# Mutating a nanobody against a Betaproteobacteria hydrolase

Target, a hydrolase from Betaproteobacteria: MYLISKPLAALFDMDGLMLDTESIGIECWTSAATTLGVDMPRAVLIGMIGMHSSKTDVYLLEHLGSHAPIAELRAACHALYMERTQEPIAHRPGLSDILDWLEAQHIPKAVCTSTRRSIAEHHLRAAGLWSRFEFAICGDEVTHPKPAPEIYQKAAAAFNLPPASCIVLEDSDFGVQAAHQAGCKVIMIPDLRPPSAHSVALKIPILGSLTEARNLLTQAA

Starting nanobody, numbered sequentially along the chain: DVQLVESGGGLVQAGGSLRVSCAASGRTSSILVMGWFRQAPGKEREFVAAIWWNIGITYYADSVKGRFTISRDSAKNTVYLQMNSLKPEDTAVYYCAAALLVRGGDISDPRKYDYWGQGTQVTVSS

All structures and binding effects described here were inferred by computation, not observed in experiments.

## Round 1: I57L

I57L was predicted to improve binding. In the binder's CDR2, isoleucine had rested against target I137 and E141, whereas leucine lay against target F135. The two side chains differ in where they branch, so the gain probably came from shape, with leucine settling on an aromatic neighbour. L57 entered the baseline.

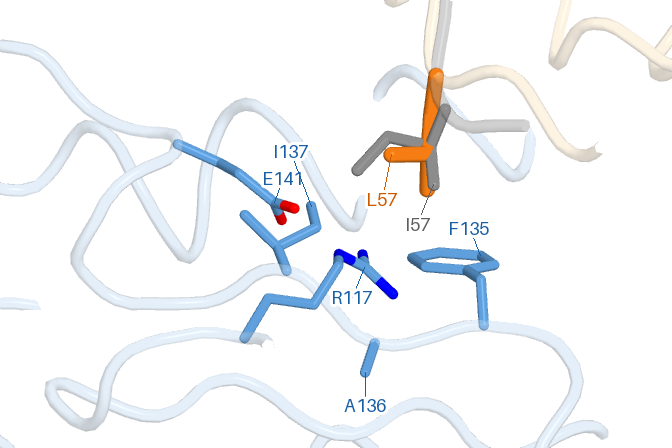
I57L, with the old side chain in gray, the new one in orange, and target residues including F135, I137 and E141 in blue. In every panel, a dashed line is a polar contact in that particular model; the discussion ignores those that don't recur across predictions.

## Round 2: L57Y/G104L

L57Y/G104L came out ahead in the prediction, and both mutations were kept. Tyrosine 57 left target F135 for R117. In CDR3, glycine 104 had offered only a backbone hydrogen bond to target E134. Leucine instead packed against W130, F133, E134 and F135, and formed a backbone-to-backbone hydrogen bond with F133.

The pose shifted too. Binder W52 and N54 gained hydrogen bonds to the backbone of target E134 and A158, respectively. N54 replaced W52 against A158, and binder I55 lost touch with target I137 and K154. Covering an aromatic patch with leucine is an appealing explanation, but neither mutation was tested alone.

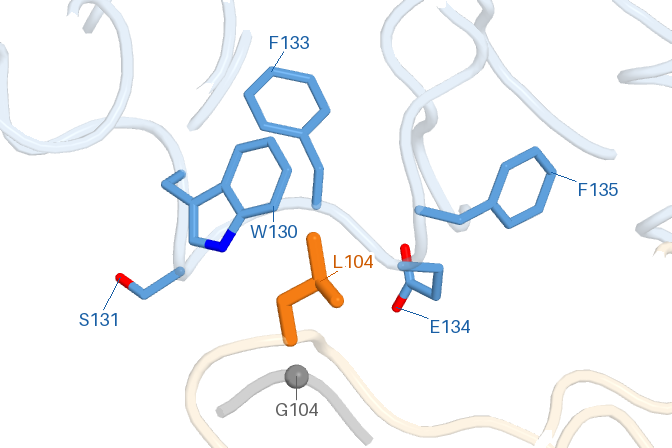
G104L beside target W130, F133, E134 and F135, with the old binder superimposed on the new pose.

## Round 3: N54Q/V102K

This pair was predicted to impair binding severely. Binder N54 had hydrogen-bonded to the backbone of target A157 and A158, while V102 in CDR3 only grazed target E134. The variant could not be placed reliably on the target. Glutamine's extra length may have spoiled the hydrogen bonds, though the new lysine could also have been responsible. Both were dropped.

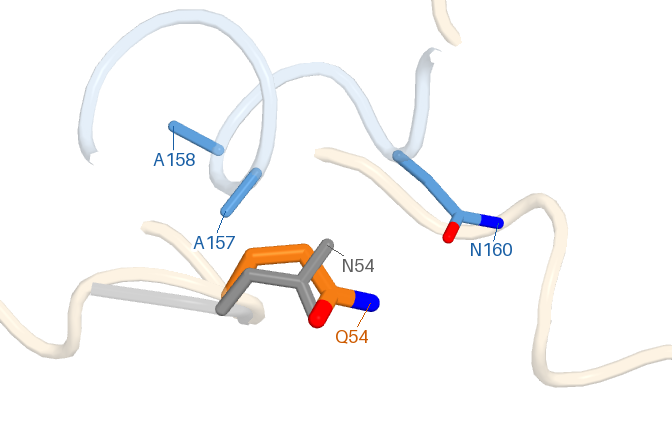
N54Q overlaid on the earlier pose, near target A157, A158 and N160.

## Round 4: R103H

R103H fell far behind in the prediction and was discarded. The binder's CDR3 arginine had lain against target E103 and R132, close to the like charge of target K109. Histidine yielded no dependable complex. Being shorter and mostly neutral, it probably could not reproduce arginine's reach or its attraction to the glutamate.

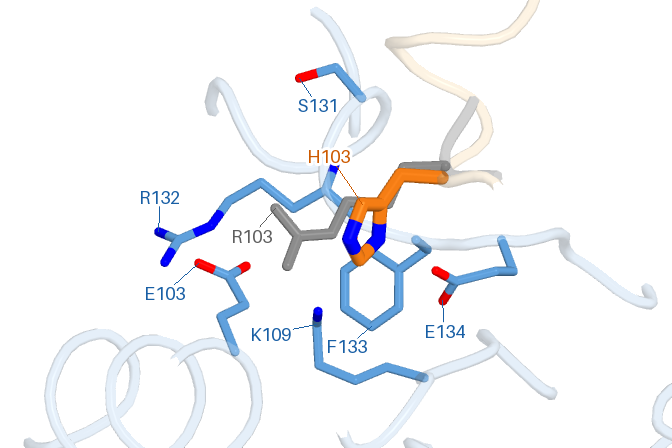
R103H overlaid on the earlier pose, near target E103, K109 and R132.

## Round 5: R103L

Leucine at binder position 103 was also predicted to be very harmful. It removed any repulsion from target K109, yet no convincing binding mode remained. A short hydrocarbon side chain apparently could not stand in for arginine among the charged groups of target E103 and R132. The baseline kept R103.

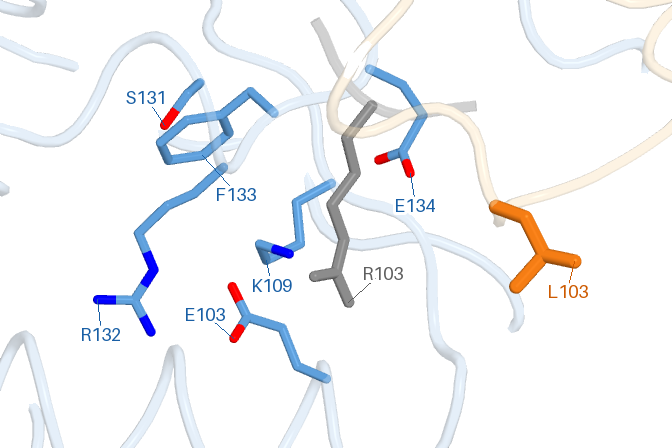
R103L overlaid on the earlier pose, beside target E103, K109 and R132.

## Round 6: Y57K

Y57K came out far behind in the prediction and was not kept. Binder Y57 had packed against target R117, and with lysine the placement became uncertain. Losing the ring and bringing a positive charge near that arginine could both have contributed.

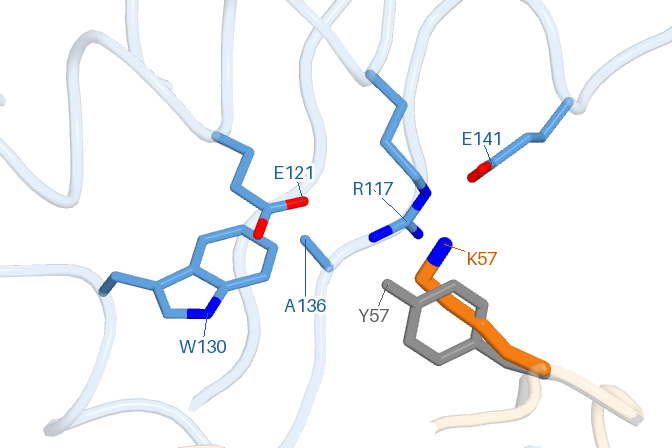
Y57K overlaid on the earlier pose, near target R117, W130 and E141.

## Round 7: G105Q

Predicted binding was greatly impaired by G105Q. The CDR3 glycine had formed a backbone-to-backbone hydrogen bond with target S131, and the variant had no trustworthy pose. Glutamine has the same backbone groups, so the likelier problem was a lack of room or a loop conformation that needed glycine. G105 stayed.

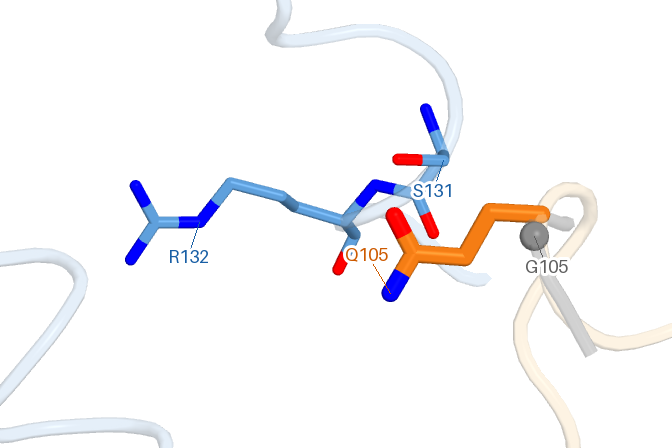
G105Q overlaid on the earlier pose, next to target S131 and R132.

## Round 8: R103Q

R103Q was predicted to do major harm and was set aside. Arginine's contacts with target E103 and R132 gave way to an unresolved binding mode. Glutamine is polar and flexible, but shorter and uncharged. Taken with histidine and leucine, this suggested that length, positive charge or both mattered here.

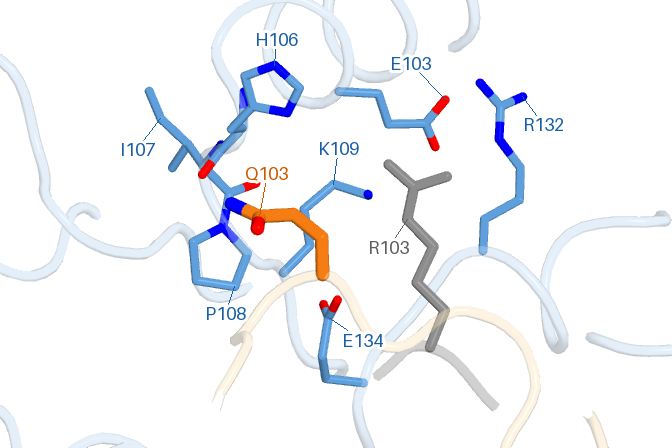
R103Q overlaid on the earlier pose, with target residues including E103, K109 and R132.

## Round 9: L101F/G105M

The prediction put L101F/G105M far behind the baseline. In CDR3, L101 had sat against target P108 and F159, and G105 had bonded to the S131 backbone. Both mutations added bulk, and no reliable complex emerged. Losing the glycine might have sufficed, as in round 7, so phenylalanine's own effect remained unknown. Neither was retained.

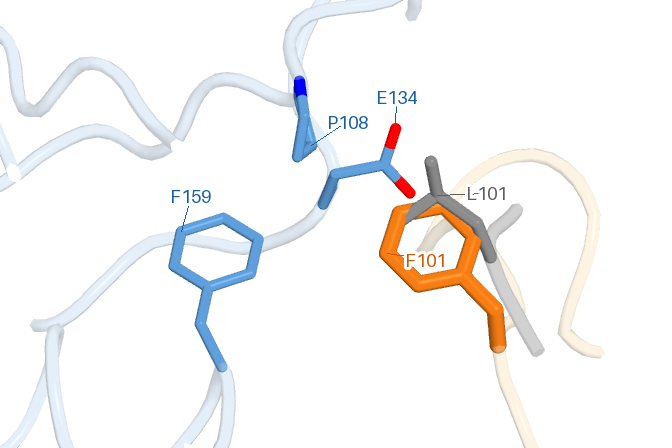
L101F near target P108, E134 and F159.

## Round 10: Y57D/R103D

Y57D/R103D was predicted to be highly harmful and was rejected. Binder Y57 had contacted target R117, and binder R103 had contacted target E103 and R132. Aspartates might seem good partners for those arginines, but the variant found no credible pose. They are short, and target E141 and E103 could have repelled them. The damage could not be assigned to either one.

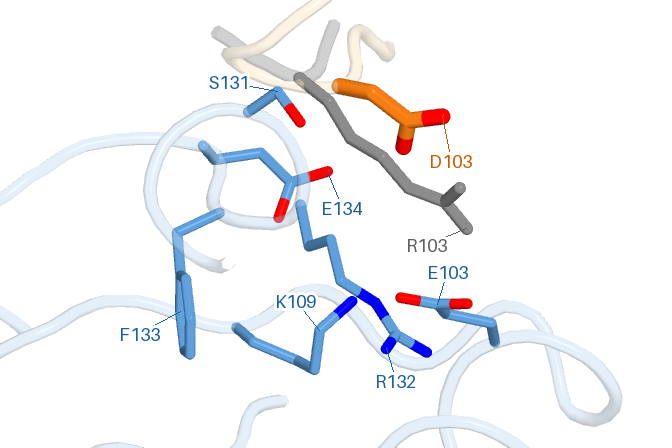
R103D overlaid on the earlier pose, near target E103, K109 and R132.

## Round 11: L32E/L101K

A large impairment of binding was predicted for L32E/L101K. L32 in CDR1 had only brushed target A158, while binder L101 had rested on target P108 and F159. With both leucines replaced, the complex could not be modelled with confidence. Putting charges against this largely nonpolar surface may have been costly, although their separate effects were unknown. Both were abandoned.

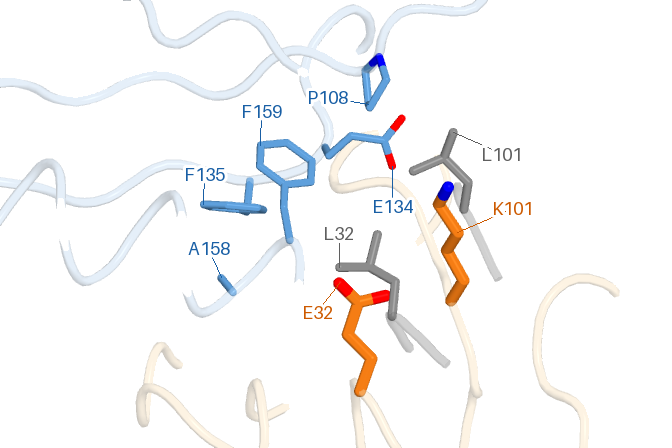
L32E/L101K with target P108, E134, F135, A158 and F159.

## Round 12: L101S

L101S came out far ahead in the prediction and became the baseline. The binder gave up leucine's packing on target P108 and F159, and the serine hydrogen-bonded to target E134. Elsewhere, binder N54 lost its bond to the target A157 backbone.

A small hydroxyl is a good partner for a carboxylate, and the reduced bulk may also have let CDR3 sit more comfortably. Leucine's hydrophobic contacts had apparently been worth less than they looked.

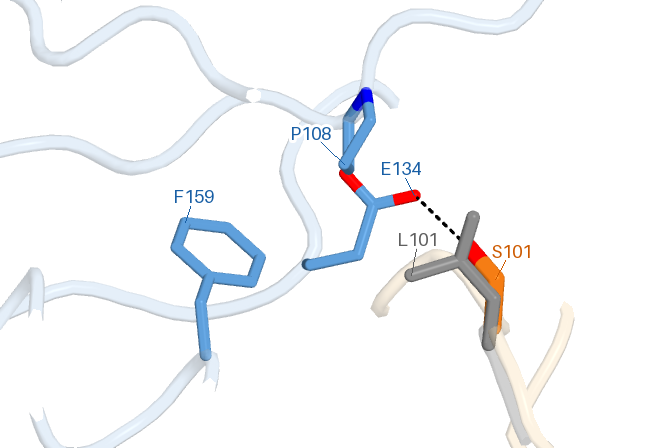
L101S near target P108, E134 and F159.

## Round 13: L104I

L104I was predicted to be harmless, with no clear benefit. Isoleucine preserved the packing on target W130, F133, E134 and F135, along with the backbone bond to F133, and binder Y57 picked up packing against target E141. The patch seemed to accept either branched hydrophobic shape. The baseline retained leucine.

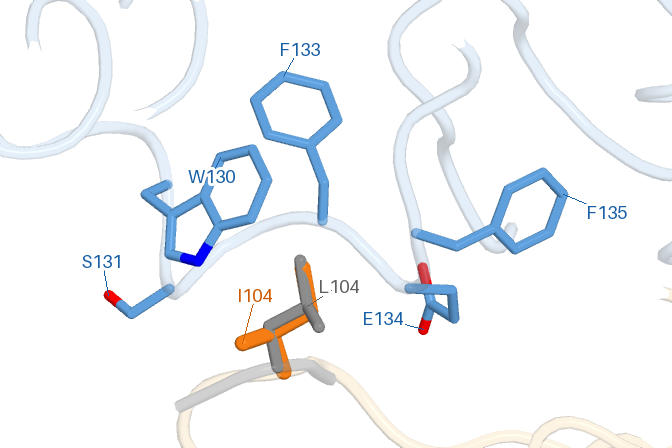
L104I against target W130, F133, E134 and F135.

## Round 14: Y57M

Y57M came out behind in the prediction. In the current baseline, binder Y57 hydrogen-bonded to target E141. Methionine packed on target F135 instead, and binder N54 regained its bond to the target A157 backbone. Those gains apparently did not make up for the missing ring and hydroxyl, so tyrosine stayed.

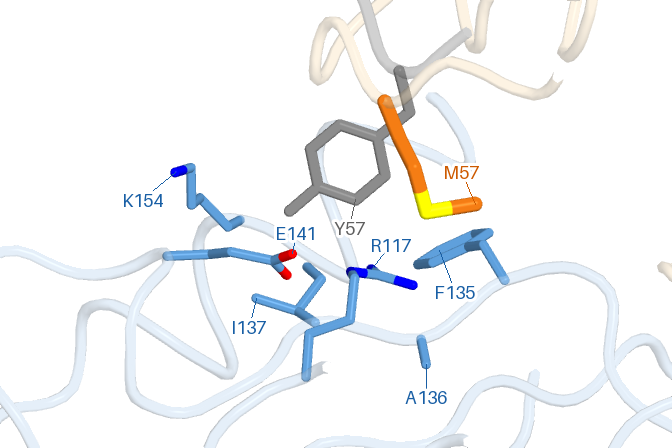
Y57M among target residues including R117, F135 and E141.

## Round 15: I55S/Y57S

This double mutation was predicted to impair binding heavily and was not carried forward. In CDR2, I55 had packed on target F135 and A158, and Y57 had bonded to target E141. The variant had no well-defined placement. Serine probably offered too little surface at 55, too little reach at 57, or both.

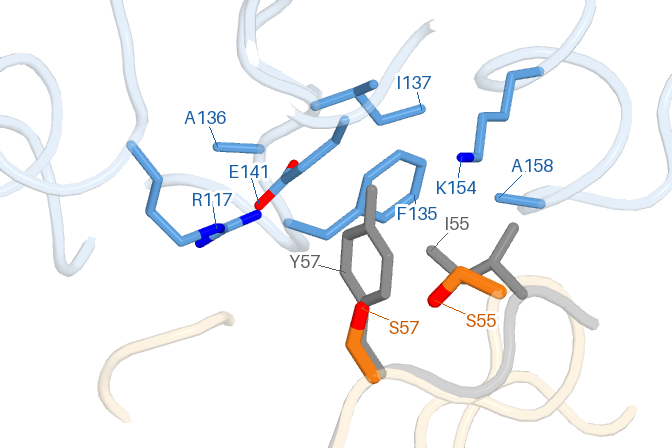
I55S/Y57S overlaid on the earlier pose, with target residues including F135, E141 and A158.

## Round 16: N54I

N54I landed far behind in the prediction and was discarded. Binder N54 had both packed against target A158 and hydrogen-bonded to its backbone, whereas isoleucine gave no reliable pose. Its side chain cannot make that bond. Together with the glutamine in round 3, this suggested a need for a short polar group.

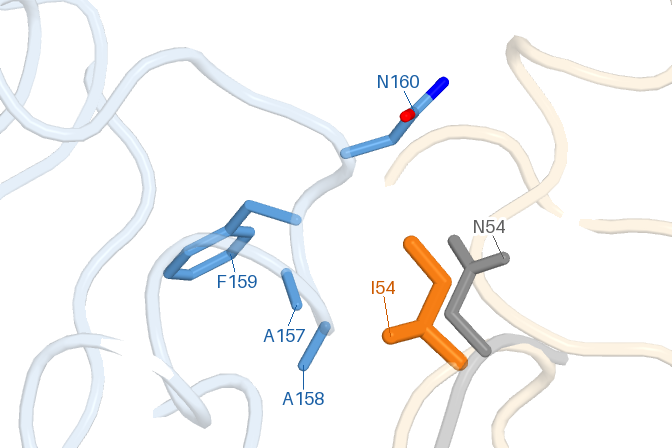
N54I overlaid on the earlier pose, near target A157, A158, F159 and N160.

## What the predictions favor for this target

The best design was the round 12 baseline, which carried I57Y/L101S/G104L. It came out far ahead of the starting nanobody in the prediction, with a confidently modelled interface.

Final sequence: DVQLVESGGGLVQAGGSLRVSCAASGRTSSILVMGWFRQAPGKEREFVAAIWWNIGYTYYADSVKGRFTISRDSAKNTVYLQMNSLKPEDTAVYYCAAALSVRLGDISDPRKYDYWGQGTQVTVSS

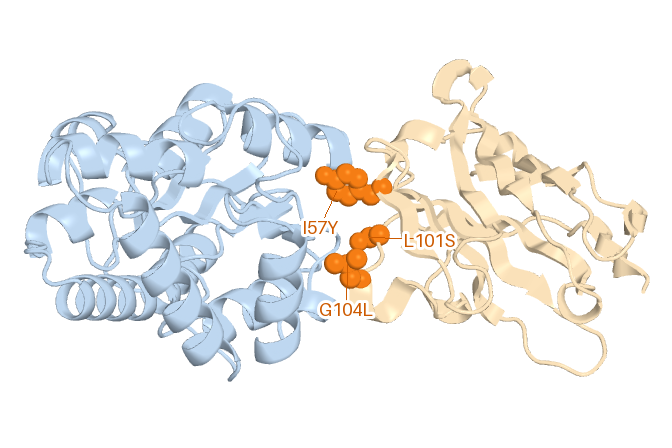
The final complex, with the target in pale blue, the binder in pale orange, and side chains differing from the start as orange spheres.

The predictions favored hydrophobic cover over the target's W130 to F135 stretch, combined with hydrogen bonds to its exposed backbone. Leucine or isoleucine at binder position 104 supplied both. Binder L32, W52 and I55 also packed on target F135, and W52 bonded to the E134 backbone, though none of these was mutated alone.

Around that patch, the preferred binder residues were a small serine at 101 for target E134, a tyrosine at 57 reaching target E141, and an asparagine at 54 for the target A158 backbone. The binder's S29 backbone added a hydrogen bond to target N160. Arginine was favored at binder 103, against target E103 and R132, despite nearby K109, and glycine at binder 105 beside target S131.

The changes to avoid, according to the predictions, were shorter neutral replacements for binder R103, bulk at 105, a hydrophobic residue at 54, and lysine or methionine in place of Y57. Every variant that introduced a charged side chain also fared much worse, although most carried a second mutation that could share the blame.